# Editing a minibinder against bacterial ribonuclease HII

Target, ribonuclease HII: MHQASLSQEKFLWEKGMRLICGIDEVGRGALAGPLVVGAVVFPPFSKPIGGITDSKLLTAKKRRGLAEKIRLQAQAFAFGEIAPQIIDCKGIVFAFQAAARQAIRNLSLEPGFFLIDAFPLKYIPARKQKAIIKGDRQVYSIAAASIMAKVYRDELMEKLDERYPQYRWYNNKGYGTKIHREVIRERGPSLHHRMTFLGKMI

Starting binder: MTEEEEEFRNLLIVLLLYFLLALKSTSKERKKRIKKYAIFLIENFMKKISPESEQYKILSKIKEFFEKYLQ

Predicted structure:
């Protein structure tokens, strides 16, 4: 399995940019739960943790182990969450922009440059960011943000499962498995469901 | 606090959020969507509780409010 590279970060560090922030989202396609964005900043010229790649390619156990190592290596990290109701009202594209803004505001420092998976941030000048297609597989800090956000969101969904065990969120993390869809049709959605994603299920 | 009381509180928070989002919107389609979802959530909760309960009476008034104000 290919590991995400520090090439983008090293290029920027060598140019004197010290605080480089990786950004990625998790939960875009889920029927329930928030959209989560992770933001991660590593010390300049950090050595890579082995196995950092797209969070979806990792087992849950491996992902949690890597997240712990990332937490210890990172100079700063933070998250943004956007509730299902905001997704319903303003759409998933707005939600990404808002969650990323929250994540950046929640950092204990101010990054000078952003490496972002796929879609640029509208409120960041073009000279201060780079959106990279499949960045979560290619770019170390984006992959690290992906892992951190996935662990964070999975834990949120596991806690919600304690309250709403009928939807089986512990396993499906709010995504539209057959059982999840069947329960929505039979018992209705919860307050944590994205009503716009449910279609004829309601 | 019981699970029912906590869920009721959480529903009220969600309804407040929907109302605020509707107030900020200039889109008639968005307001209509918010109204639909708010009423659906209210009715779904009301099915689970006694019509004589304080919670039911409060939700009935909030439902009326959404029906009248988000036209």

The structures and binding effects described here, however plausible, were computed rather than measured.

## 1. E3L and F40I

E3L with F40I gave a predicted gain and became the incumbent. Binder E3, in a loop, had only grazed target R163, whereas L3 rested against it. On the binder's second helix, I40 kept the contacts of F40 with target P189, M195 and I202, a nonpolar patch suited to either side chain. Neither edit could be credited alone.

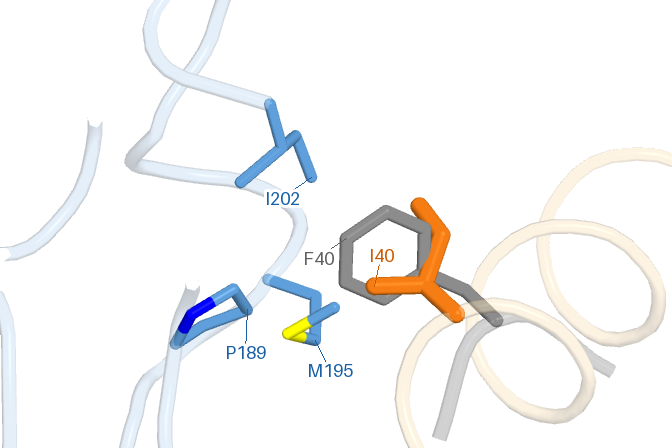
F40I beside target P189, M195 and I202, with the old side chain gray, the new one orange and target residues blue. Dashes in these pictures mark polar contacts in a single prediction; the text goes by what most predictions agree on, which may be fewer bonds.

## 2. V14A

V14A, on the first helix, was favored by the calculation and carried forward. Valine had touched target Q85 and L191; alanine touched only Q85. The pose shifted: binder E7 replaced E6 in a salt bridge to target R163, and binder Y18 settled against target D88 and M195, while binder L11 and L17 lost contacts. The smaller side chain may have let the helix sit more comfortably.

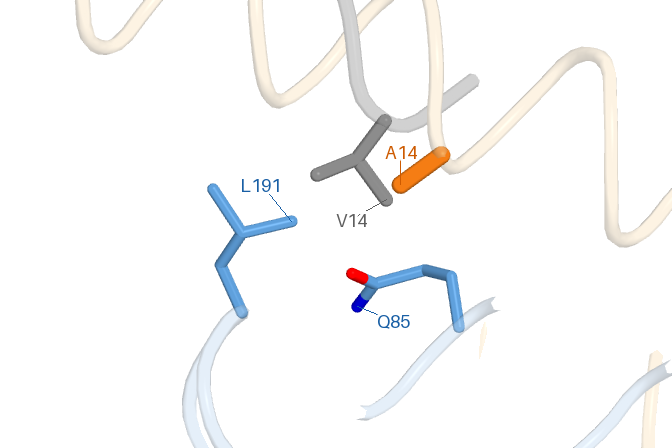
V14A with target Q85 and L191.

## 3. E7K, A14G, Y37K and L41I

With E7K, A14G, Y37K and L41I, computed binding fell sharply, and the incumbent stayed. The variant could not be placed reliably, leaving only the old contacts as clues. E7K put a positive charge where glutamate had paired with target R163. Y37K removed a ring from target P189, M195 and I202, and glycine may have weakened the first helix. The individual effects could not be separated.

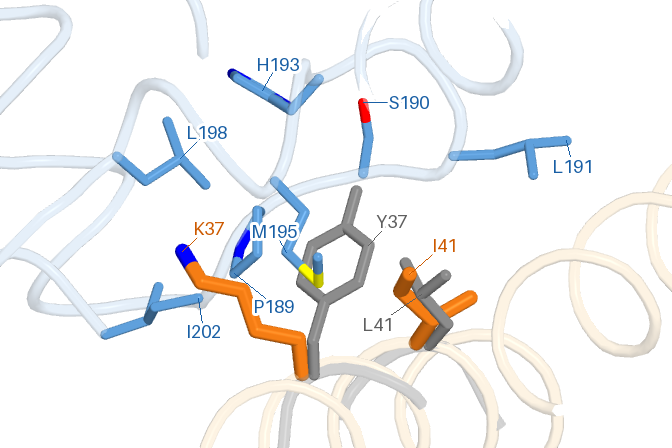
Y37K and L41I laid onto the earlier pose, near target P189, S190, M195 and I202.

## 4. A14E

A14E alone caused a large predicted loss and was dropped. Alanine had fitted against target Q85, but with glutamate no dependable pose emerged. Since alanine had also outperformed valine, this site probably had little room, particularly for a charge that would have to shed water.

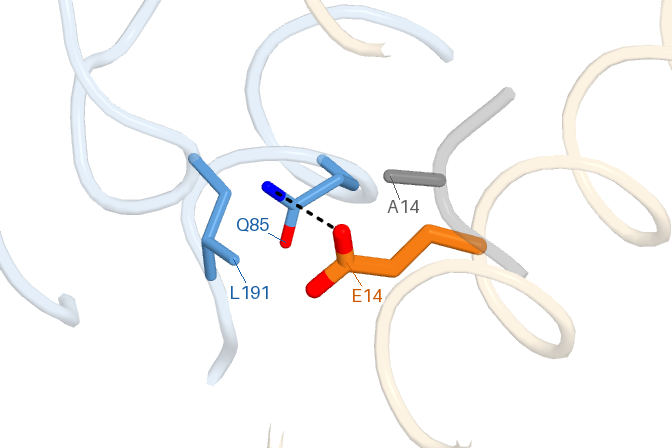
A14E with target Q85 and L191.

## 5. R33I and N44Q

The calculation disfavored R33I with N44Q, and neither was kept. Binder R33 had hydrogen-bonded to the backbone of target G199, which an isoleucine side chain cannot do. Binder Q44 preserved the bond to the backbone of target R187 and added contact with P189. The pose shifted, drawing binder Y18 and I34 off target M195, and these losses may have outweighed the new contacts.

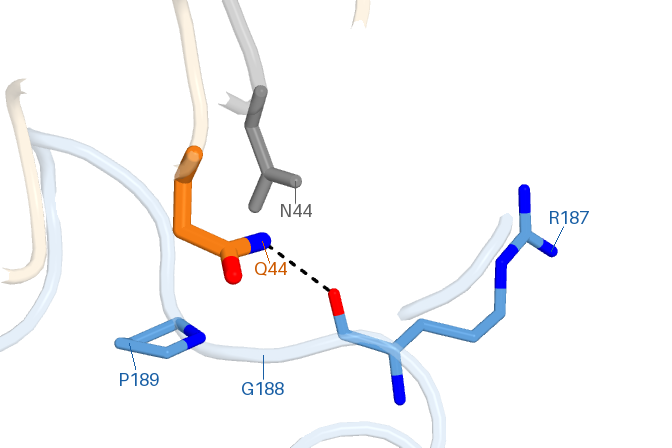
N44Q beside target R187, G188 and P189.

## 6. L11S and L17F

L11S with L17F sent computed binding far down, leaving the incumbent in place. The contacts did not explain this: binder F17 met target Q85, I86 and C89 more fully than leucine had, and binder position 11 stayed at the fringe of target L191. Serine may have destabilized the helix, or the ring may have fitted poorly.

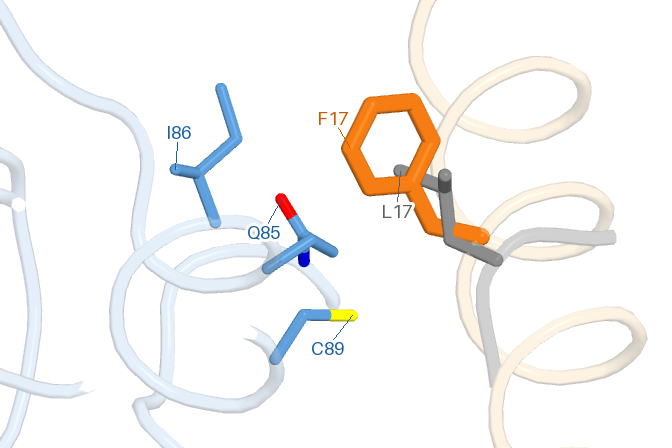
L17F beside target Q85, I86 and C89.

## 7. Y37F

Y37F raised computed binding and joined the incumbent. Removing the hydroxyl sacrificed hydrogen bonds to the backbone of target S190 and H193, but the ring kept target P189, M195 and I202 and also reached L198. Binder L17 gained contact with target Q85, and binder L41 with target L191. In this nonpolar patch, the hydroxyl's bonds perhaps had not repaid the cost of burying it.

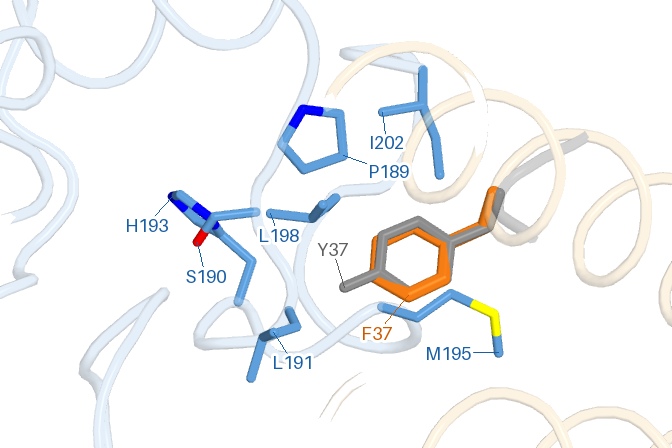
Y37F among target P189, S190, H193, M195, L198 and I202.

## 8. L17I

L17I left computed binding essentially unchanged and was not adopted. Both isomers lay against target Q85, and binder R33 lost some contact with target G199. Position 17 apparently accepted either branching pattern in a hydrophobic side chain of this size.

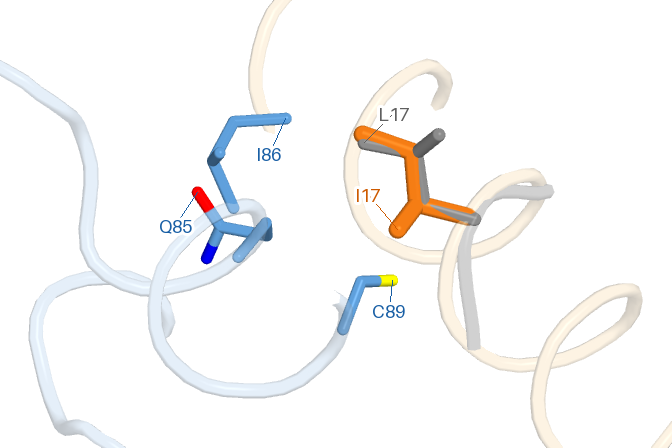
L17I with target Q85, I86 and C89.

## 9. L21G, R30K, K36R and F45Y

L21G, R30K, K36R and F45Y together produced a predicted gain, and all were carried forward. Binder G21 largely gave up contact with target C89, but binder K30 hydrogen-bonded to that residue's backbone. Binder R36 bonded to the backbone of target I202, where lysine had simply rested. Both basic side chains are good donors for backbone carbonyls. Binder Y45, like F45, made no lasting target contact, while binder E7 gained a hydrogen bond to target Y164. The added bonds may have outweighed contacts lost elsewhere, though no edit was isolated.

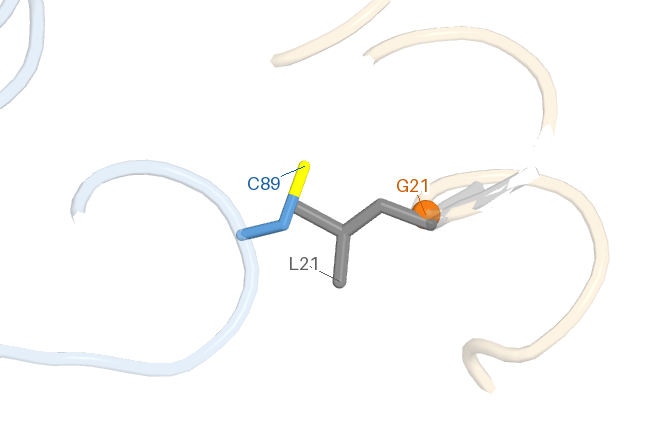
L21G near target C89, with the old binder laid onto the new pose.

## 10. E7D

E7D was neutral in the calculation, so glutamate stayed. The shorter aspartate kept the salt bridge to target R163 and leaned against that residue, but lost the hydrogen bond to target Y164. This suggested that charge mattered more than reach.

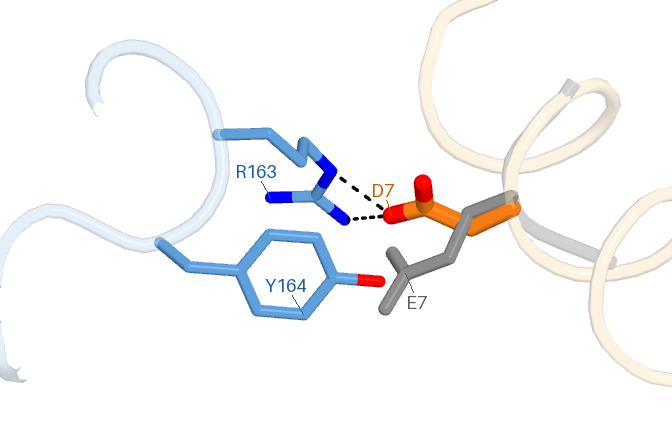
E7D beside target R163 and Y164.

## 11. L12K and L70G

L12K with L70G was strongly disfavored by the calculation and discarded. Neither binder position steadily touched the target before or after, so the interface offered no explanation. One or both leucines may have supported the binder's own fold.

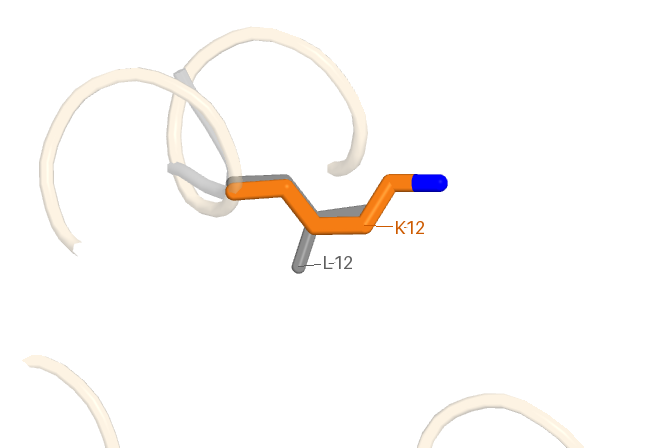
L12K, with no target residue close enough to be drawn.

## 12. L17N, F37Y, I40V and L41N

Combining L17N, F37Y, I40V and L41N brought a large predicted loss, and the incumbent stood. No trustworthy pose was found. Binder L17 had covered target Q85 and I86, and binder L41 had covered target S190, L191 and M195. Polar asparagines were plausibly poor substitutes, but the variant also reversed the favored Y37F and trimmed binder I40, so the cause remained uncertain.

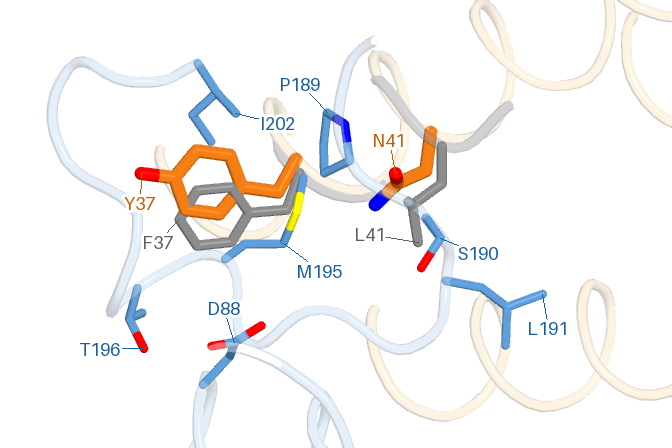
F37Y and L41N laid onto the earlier pose, near target S190, L191, M195, T196 and I202.

## 13. I40E

Computed binding dropped steeply with I40E, which was not kept. Isoleucine had sat against target P189 and M195, and the glutamate variant had no reliable placement. Phenylalanine and isoleucine had both been accommodated here, so the likely problem was a charge facing a nonpolar surface.

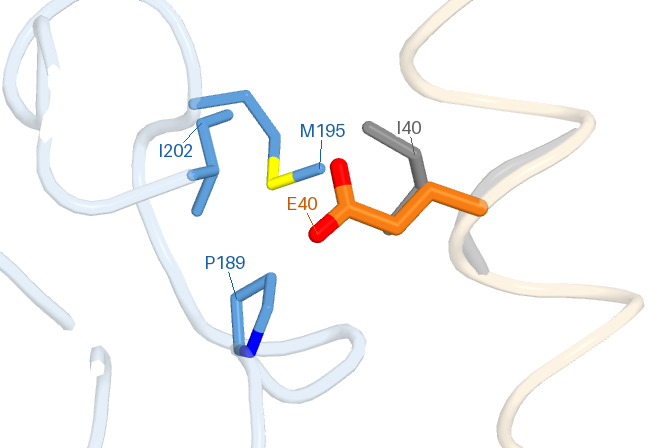
I40E laid onto the earlier pose, beside target P189, M195 and I202.

## 14. N44T

N44T yielded a predicted gain and entered the incumbent. Asparagine had hydrogen-bonded to the backbone of target P189, whereas threonine only skimmed target R187, G188 and P189. The benefit may have been indirect: binder Y45 gained a hydrogen bond to target Y164, binder L11 met target L191, and binder E7 nestled against target R163.

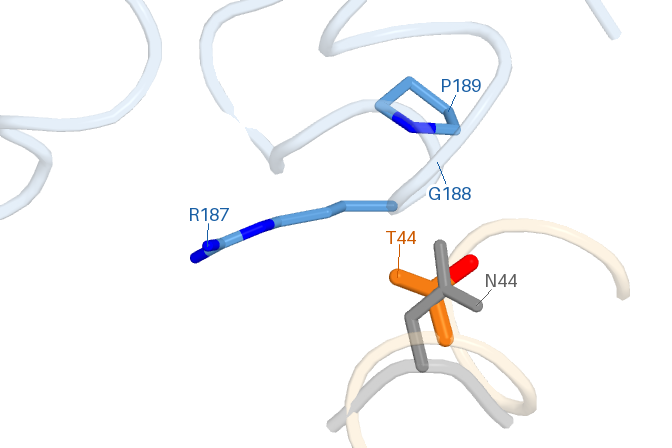
N44T beside target R187, G188 and P189.

## 15. L11F, K30F, R36E and T44K

The calculation heavily disfavored L11F, K30F, R36E and T44K together, and the incumbent remained. The pose was too uncertain to assign new contacts. R36E removed a hydrogen-bond donor to the backbone of target I202, and L11F may have crowded target L191. Binder K30 and T44 had made only marginal contact, but their replacements could also have contributed.

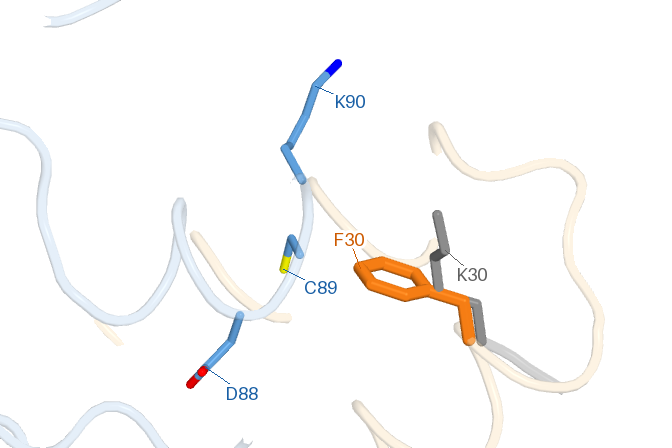
K30F laid onto the earlier pose, near target D88, C89 and K90.

## 16. E6A, L17I, Y18L and K48A

E6A, L17I, Y18L and K48A led to a large predicted loss and were rejected. E6A removed a salt bridge to target R163. Binder Y18 had spanned target Q85, D88 and C89 and hydrogen-bonded to D88; in the shifted pose, binder L18 lay against target M195 instead. Binder E4 and E7 also lost interactions with target R163. Since L17I alone had been neutral earlier, the missing tyrosine and acid were likelier causes.

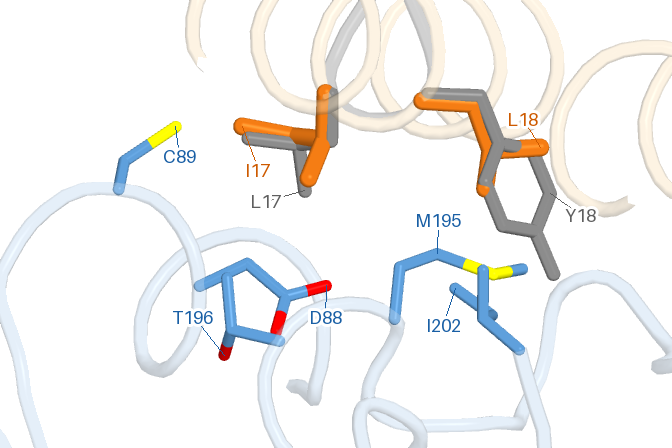
L17I and Y18L near target D88, C89 and M195, with the old binder laid onto the new pose.

## The final design and what the target wanted

Variant 14 was the best overall, with a large predicted gain over the start. It carried E3L, V14A, L21G, R30K, K36R, Y37F, F40I, N44T and F45Y, and its interface was modelled with confidence.

Final binder: MTLEEEEFRNLLIALLLYFLGALKSTSKEKKKRIKRFAIILIETYMKKISPESEQYKILSKIKEFFEKYLQ

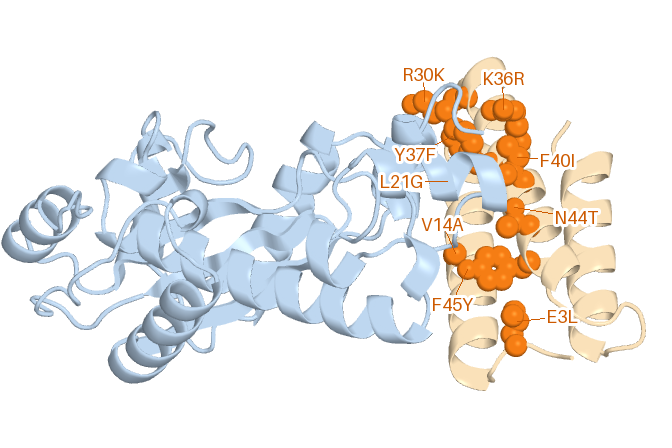
The final complex, with the target pale blue, the binder pale orange and side chains that differ from the start as orange spheres.

On the binder's second helix, the predictions favored hydrophobic side chains: F37 against target M195, T196 and I202, I40 against target P189 and M195, and L41 against target S190 and L191. Binder R36 and Y45 added hydrogen bonds around them, and threonine was preferred to asparagine at position 44.

On the first helix, they favored a small alanine at position 14 facing target Q85, and accepted leucine or isoleucine at 17. The best design kept binder L11 against target L191 and binder Y18 bonded to target D88. Acidic binder residues at 4, 6 and 7 gathered around target R163, with either acid serving at 7.

The clearest edits to avoid, by these predictions, were glutamate at binder position 14 or 40. Combined edits also cautioned, less directly, against reversing the charge at 7 or 36, replacing Y18, or making leucines polar, even away from the interface.